# Reshaping a minibinder for an archaeal Roadblock/LAMTOR2 protein

Our target is a Roadblock/LAMTOR2 domain-containing protein from Archaea, possibly just one domain of it.

Target sequence: MKPFFQEFCDKVITLDKSIRFAGIADEDGKLMATAERKGLKPLLNPEERAQYAITAATRQYTRLRWEYLLGRINYAMSHYAKLIRATIPIADENSRLSYVLLLSFDVDGENVHNVIMKKIIPLVRKNMGKFLEEHTRTNP

Starting minibinder: LINEEQIYVLKRLARRLKEEFPNVSKKRLKERARKHFMIYADDVAESQEFSDEEKEELRKEILEKAKELMSN

Structure prediction before any mutation:
Amino acid sequence: MKPFFQEFCDKVITLDKSIRFAGIADEDGKLMATAERKGLKPLLNPEERAQYAITAATRQYTRLRWEYLLGRINYAMSHYAKLIRATIPIADENSRLSYVLLLSFDVDGENVHNVIMKKIIPLVRKNMGKFLEEHTRTNP
Amino acid sequence: LINEEQIYVLKRLARRLKEEFPNVSKKRLKERARKHFMIYADDVAESQEFSDEEKEELRKEILEKAKELMSN
């Protein structure tokens, strides 16, 4: 049996051909699981990926600060010449971070916003109960 | 200028950097950590409706606290 985080990342990678990478980090940026498009050479080595996960998790705290006014954050995106990155915070009802979903896409992906909003976000929201259960189990 | 929430984040960040890179020299770890702390400091400063002077003071306070946390 695969752990929940790995099964989730494996599912996300199948949602659209433009998705290169899906990972889950906890609120401290510890990587819990990753999945990559088959046959793709990662742009980041393992140490670089670990540092990125730490940065990505840390940056969510400032973003979540505004949810009391702006409502639940969906995603943040960075568009590079070689890559599109996105992050989706997974937070409880009090805007406290539990995990962050890390995503990367082909730079020429046409409908990345729609892929995120129509395919990925619904899957995250559908699984919120499981994410919160996992967080409680590892943080009693 | 820095608040309890920001101190909490800095403590978690410092702990995570030490845990993730236990075999990196103390000097190299501090160099790596500075990058992460600068990103956070810039994010906090830009999220505030402060003057440019207040933003710079906030960055200084965050970086000084971060330096203290990494020395432990």

The structures and binding effects we discuss are all inferred by computation, not observed in experiments.

## 1. R12I + L13I

We begin with R12I + L13I, which is expected to hurt badly. In the starting design, the binder's Arg12, on helix 1, forms salt bridges with Glu27 and Asp28 in a target loop, while Leu13 only grazes the target's Ile54 and Thr58. The variant cannot be placed reliably on the target. Isoleucine has no charge to offer that acidic loop, a plausible cause, though both changes may contribute.

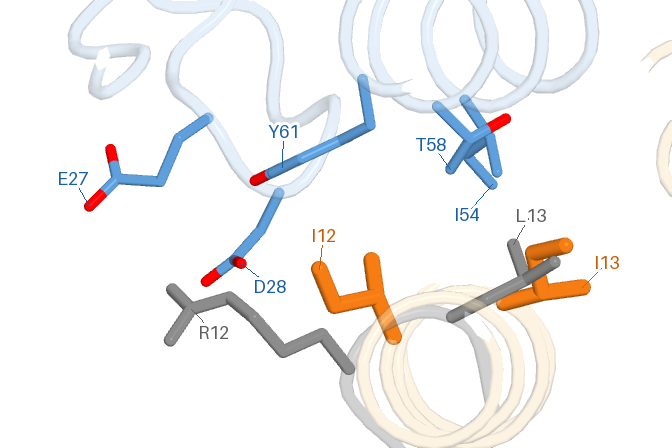
R12I + L13I near the target's Glu27, Asp28, Ile54 and Thr58, with old side chains gray, new ones orange and target residues blue. These views use one predicted model apiece and draw its polar contacts as dashes; the text follows the consensus of the predictions, so the two can differ.

## 2. R12Y + R32H

This pair makes a much poorer predicted binder, again without a dependable bound structure. Besides Arg12, it removes Arg32 on helix 2, which pairs with the target's Glu47 and leans against Gln51. Tyrosine is neutral and histidine mostly so, which suggests that both helices lose electrostatic support.

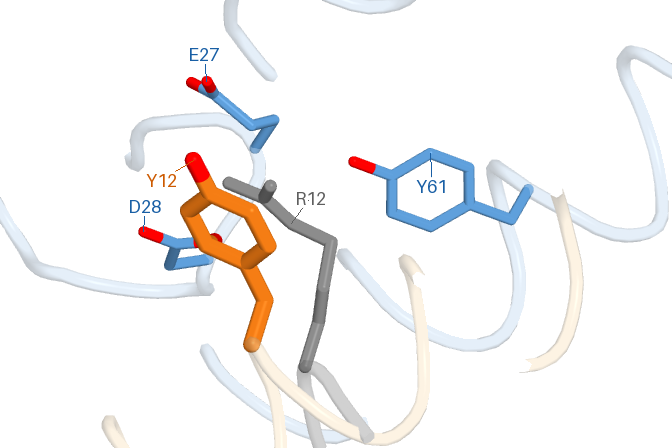
R12Y beside the target's Glu27, Asp28 and Tyr61.

## 3. R32L + D43Q

Together, R32L + D43Q are predicted to be harmful. Leu32 still touches the target's Gln51 but cannot pair with Glu47. The binder's Arg28 takes over that job, and its Lys35 gains a hydrogen bond to Gln51. Further along helix 2, Gln43 rests against the target's Arg59 and Thr62, without the salt bridge Asp43 made to Arg59. That unreplaced charge pair may be the greater cost.

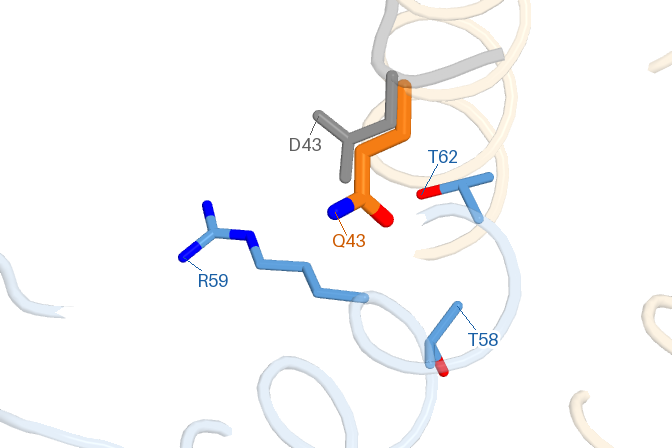
D43Q with the target's Thr58, Arg59 and Thr62.

## 4. R12K + D43L

We expect R12K + D43L to hurt a great deal, and no trustworthy complex emerges. Lysine keeps the positive charge, but is shorter than arginine and lacks its broad hydrogen-bonding tip, so it may struggle to span the target's Glu27 and Asp28. Leucine also takes away the charge facing the target's Arg59, so we cannot blame lysine alone.

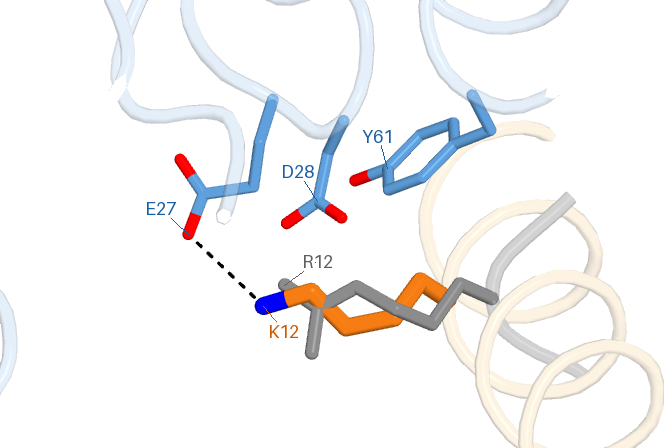
R12K near the target's Glu27, Asp28 and Tyr61.

## 5. Y8W + Q48E

Y8W + Q48E gives a better predicted binder and becomes the working design. On helix 1, Tyr8 hardly reached the target's Tyr61, whereas the larger Trp8 lies against it. On helix 2, Gln48 had no lasting partner, whereas Glu48 forms a salt bridge with the target's Arg65 and touches Trp66.

The binder's Ser47 also gains a backbone hydrogen bond with Trp66, while its Glu5 lets go of Arg65. Either the broader ring or the new charge pairing could account for the gain.

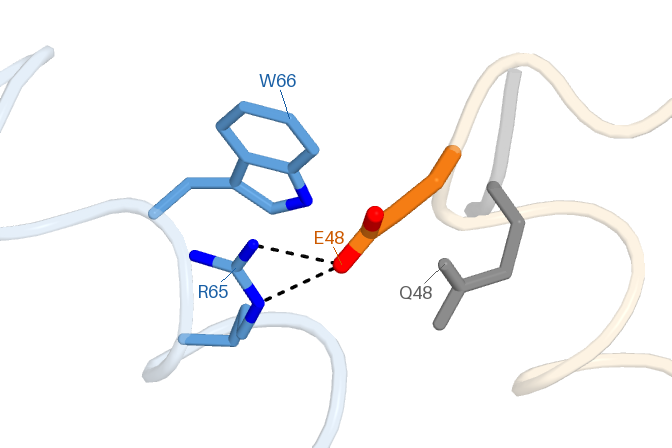
Q48E with the target's Arg65 and Trp66.

## 6. R32I + K55A

Next comes R32I + K55A, which is expected to help, and we carry both changes forward. Ile32 stays against the target's Gln51 and gives up the salt bridge to Glu47, which the binder's Arg28 picks up. The binder's His36 adds a hydrogen bond to Gln51, and its Asp43 fits closer against the target's Arg59. Some contacts fade, including the binder's Ile39 with Arg59.

Position 55, on helix 3, stays clear of the target, so any effect there is presumably indirect. Arg32 now looks dispensable when a neighbour covers Glu47, which strengthens our suspicion of D43Q in variant 3.

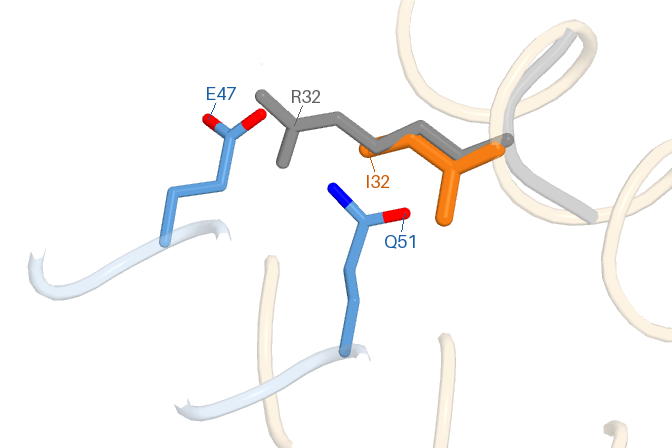
R32I beside the target's Glu47 and Gln51.

## 7. Y40L + S47Q

Y40L + S47Q is predicted to be very harmful. Leu40, on helix 2, still meets the target's Thr58, as tyrosine did. The binder's Ser47, however, had been hydrogen bonding to the target's Trp66 and the backbone of Thr62, and Gln47 only skims this area. The binder's His36 also loses its bond to Gln51, and new contacts elsewhere do not compensate. Glutamine may be too long for a spot that suits a short hydroxyl group, though the missing tyrosine ring could matter too.

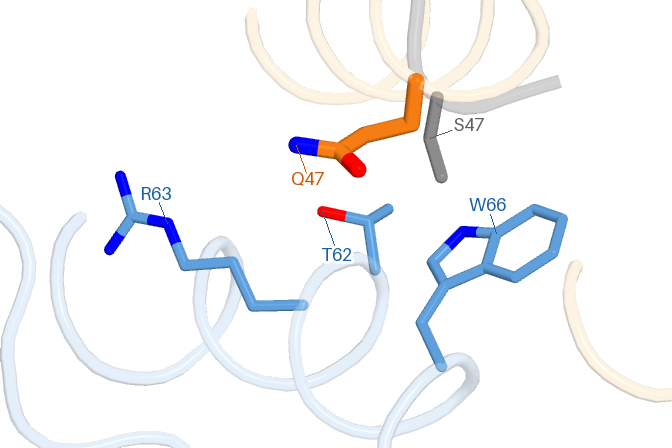
S47Q near the target's Thr62, Arg63 and Trp66.

## 8. W8V + R16W

With W8V + R16W we get a far poorer predicted binder, whose placement is uncertain. Valine is probably too small to replace Trp8 against the target's Tyr61. Arg16, also on helix 1, had stretched along the target's Asp28, Lys30 and Ile54, and a rigid, bulky tryptophan may fit poorly on that partly charged surface.

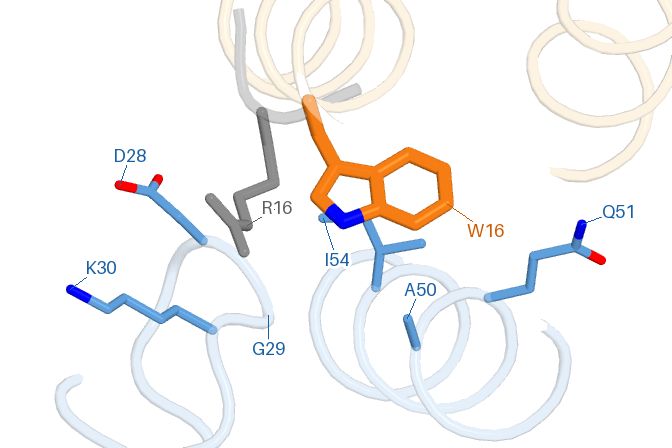
R16W among the target's Asp28, Gly29, Lys30, Ala50, Gln51 and Ile54.

## 9. F21V + E48A

These two changes are expected to hurt severely. Phe21, in the loop after helix 1, covered the target's Glu47, Ala50 and Gln51, while valine just brushes Glu47. Ala48 has nothing to pair with the target's Arg65. Hydrogen bonds from the binder's His36 to Gln51 and from its Ser47 to Thr62 disappear as well. Shrinking both side chains seems to loosen opposite ends of the interface.

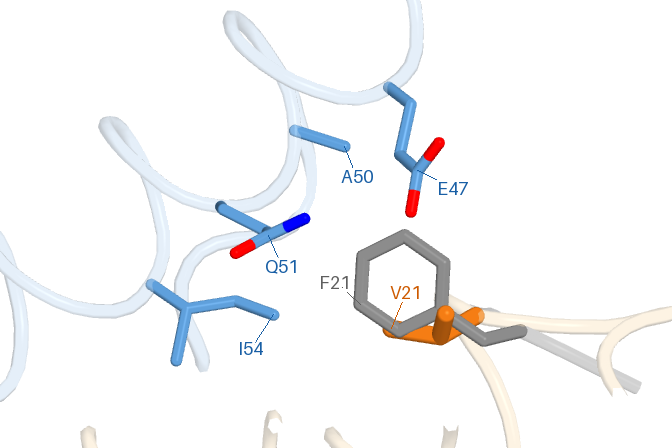
F21V with the target's Glu47, Ala50, Gln51 and Ile54.

## 10. R12N + H36Y

The prediction for R12N + H36Y is strongly harmful. Short, neutral Asn12 touches the target's Asp28, but the salt bridges are gone. Tyr36, on helix 2, keeps histidine's contact with the target's Gln51 and Ile54, yet lacks its hydrogen bonds to Gln51 and Thr55. The binder's Leu17, Glu20 and Phe21 also lose contacts, perhaps because the larger ring props the surfaces apart.

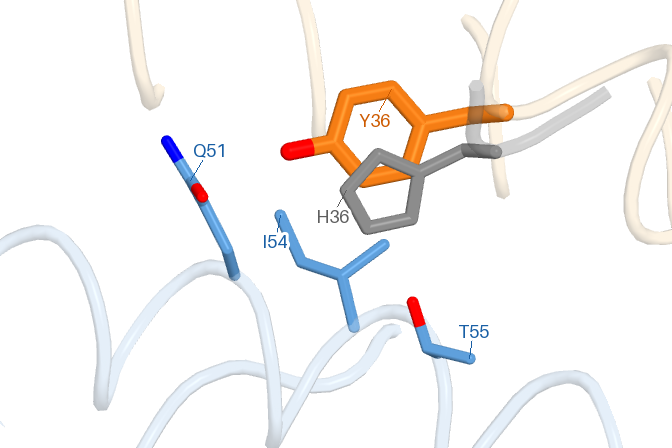
H36Y facing the target's Gln51, Ile54 and Thr55.

## 11. I32R + E48Q

Restoring two starting residues, I32R + E48Q, yields a poorer predicted binder. Arg32 regains the target's Glu47 and hydrogen bonds to Gln51, but the binder's Arg28 and His36 lose those same interactions, so this looks like a mere exchange. Neutral Gln48 scarcely reaches the target's Arg65, and the binder's Ser47 loses its bond to Thr62. As with alanine, the result fits a preference for negative charge at position 48.

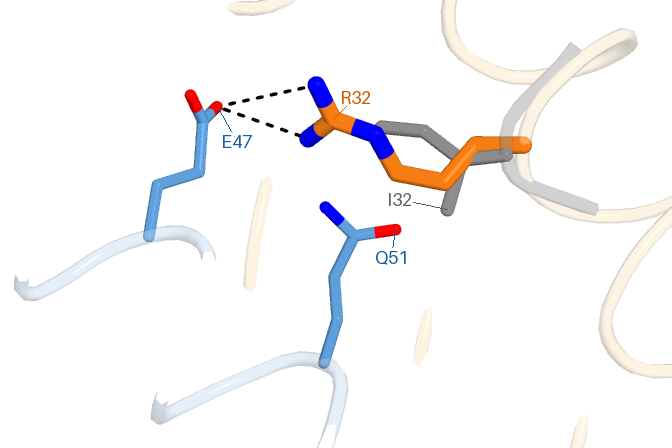
I32R with the target's Glu47 and Gln51.

## 12. E5F + A66M

E5F + A66M is predicted to be helpful, and this variant is our new working design. Glu5, on helix 1, no longer had a stable partner. Phenylalanine there settles against the target's Tyr61, joining the binder's Trp8 and Val9 in a nonpolar cluster. Position 66, on helix 3, stays off the target before and after. The added ring is the more visible explanation, but methionine could contribute through the binder's fold.

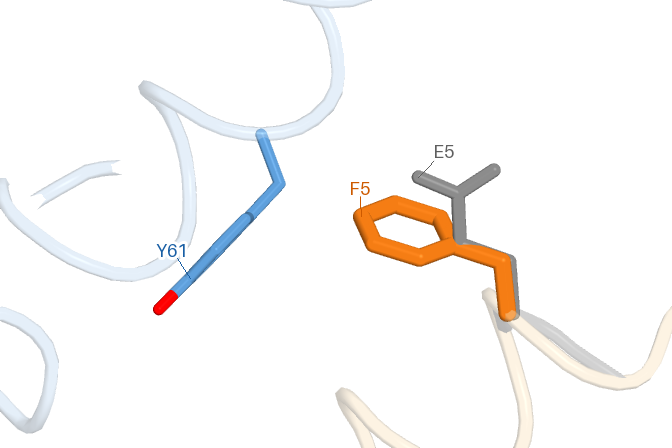
E5F beside the target's Tyr61.

## 13. R12Y + H36T

R12Y + H36T is expected to hurt greatly, leaving no credible binding arrangement. Tyrosine removes the charge facing the target's Glu27 and Asp28, and threonine is probably too short to reproduce His36's bonds to Gln51 and Thr55. Every variant so far that replaces Arg12 fares badly, though each carries a second change.

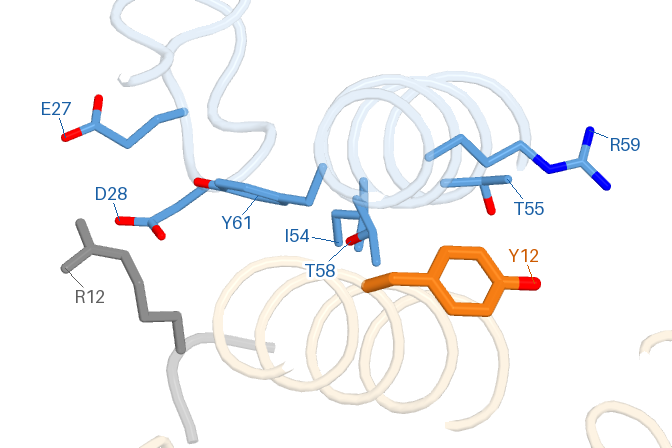
R12Y, with the variant overlaid on the earlier design's pose, near the target's Glu27, Asp28 and Tyr61.

## 14. R15K + R34Y

This combination is predicted to be harmless, but with no clear gain we keep the working design. Arg15, on helix 1, paired with the target's Asp28 at the start but now only grazes it, and lysine makes no consistent contact. Neither residue at position 34, on helix 2, engages the target. Little seems to be at stake at either site.

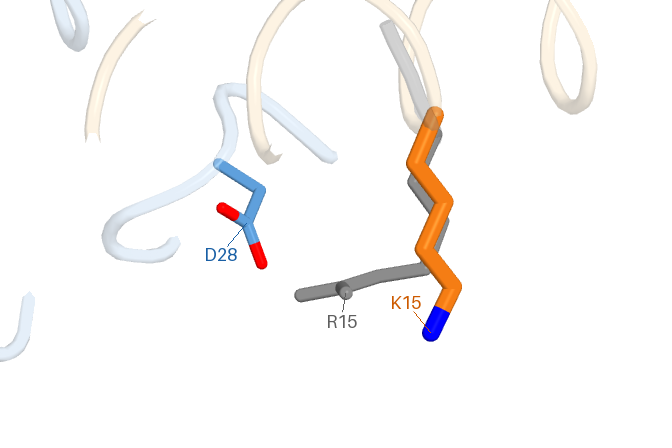
R15K near the target's Asp28.

## 15. E20N + I32M

Here, E20N + I32M makes a poorer predicted binder. At the end of helix 1, Glu20 lay across the target's Ala50 and Ile54, and the shorter asparagine keeps only Ile54. Yet Met32 reaches Glu47 and Gln51, where isoleucine had only a light touch on Gln51. The binder's Arg16 also trades contact with the target's Lys30 for bonds to Asp28. With gains alongside losses, the contacts do not readily explain the decline.

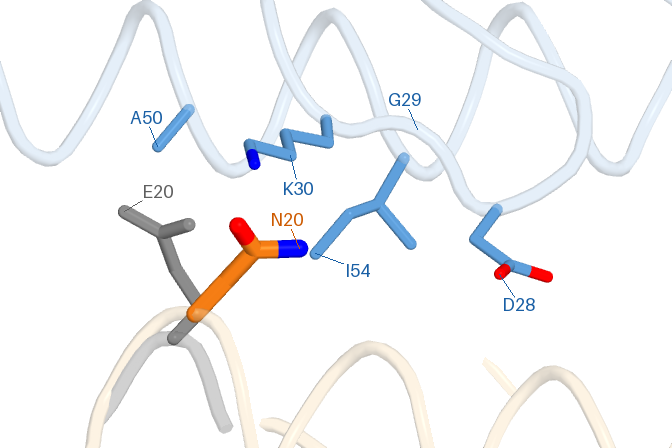
E20N near the target's Asp28, Lys30, Ala50 and Ile54.

## 16. F21L + S47F

We expect F21L + S47F to hurt substantially. Leu21 preserves phenylalanine's contacts with the target's Glu47 and Gln51. Phe47 spreads over the target's Thr62, Arg65 and Trp66, but cannot make serine's hydrogen bonds. Elsewhere, the binder's Glu20 slips off Ala50 and its His36 off Ile54, although its Arg16 gains a salt bridge. As with glutamine, extra size at position 47 seems a poor trade, though the smaller residue at 21 may share the blame.

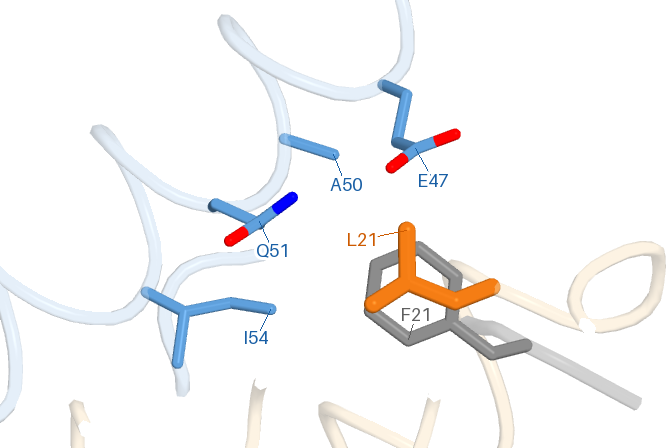
F21L with the target's Glu47, Ala50, Gln51 and Ile54.

## 17. E4D + S71A

E4D + S71A is predicted to be harmless, and the working design stands. These positions lie near the binder's two ends, on helices 1 and 3. Neither holds the target before or after, which fits the unchanged outlook.

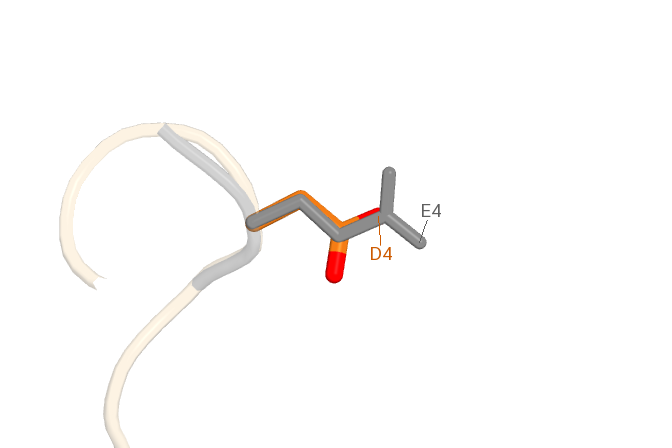
E4D, with no target residue close enough to draw.

## 18. Q6M + R34Y

Q6M + R34Y is expected neither to help nor to hurt, so we do not adopt it. Position 6, on helix 1, and position 34 stay out of the interface. The binder's Val44 picks up contact with the target's Thr62, without apparent benefit.

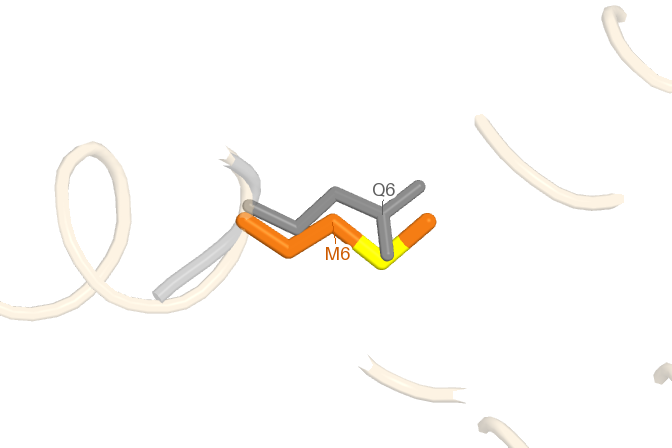
Q6M, with no target residue near enough to show.

## What the predictions favor

The best design is variant 12, a far better predicted binder than the start. It carries E5F + Y8W + R32I + Q48E + K55A + A66M.

Final sequence: LINEFQIWVLKRLARRLKEEFPNVSKKRLKEIARKHFMIYADDVAESEEFSDEEAEELRKEILEKMKELMSN

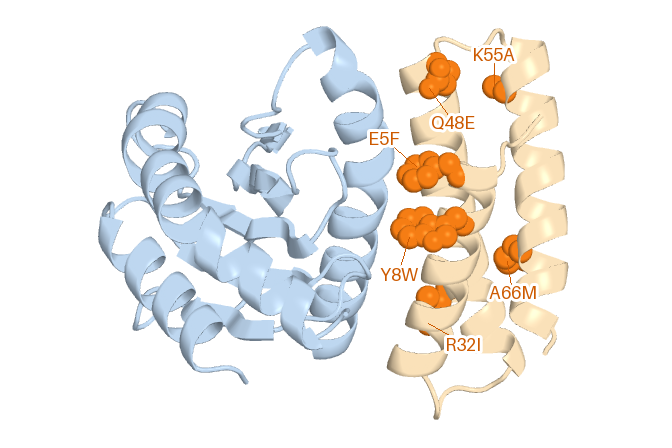
The whole final complex, with the target pale blue, the binder pale orange and side chains that differ from the start as orange spheres.

Because the changes came in pairs, what we conclude about single positions remains inference. On binder helix 1, the predictions favor aromatic rings at 5 and 8, with Val9, around the target's Tyr61. Most consistently, they favor arginine at 12, facing the acidic Glu27 and Asp28. The binder's Arg16, Leu17 and Glu20 cover the target's Ile54, and its Phe21 lays a large ring over Glu47 and Gln51.

On helix 2, they favor complementary charges: Arg28 for the target's Glu47, Asp43 for Arg59 and Glu48 for Arg65. They also favor well-sized hydrogen bonders, His36 for the target's Gln51 and Thr55, and Ser47 for Thr62 and Trp66. The binder's Ile39 and Tyr40 fill in against the target's Thr55 and Thr58, and isoleucine serves at 32.

Binder positions 4, 6, 15, 34 and 71 appear tolerant. The changes to avoid, by these predictions, are replacing Arg12 or His36, neutralizing 43 or 48, shrinking 8 or 21, and adding bulk at 16 or 47.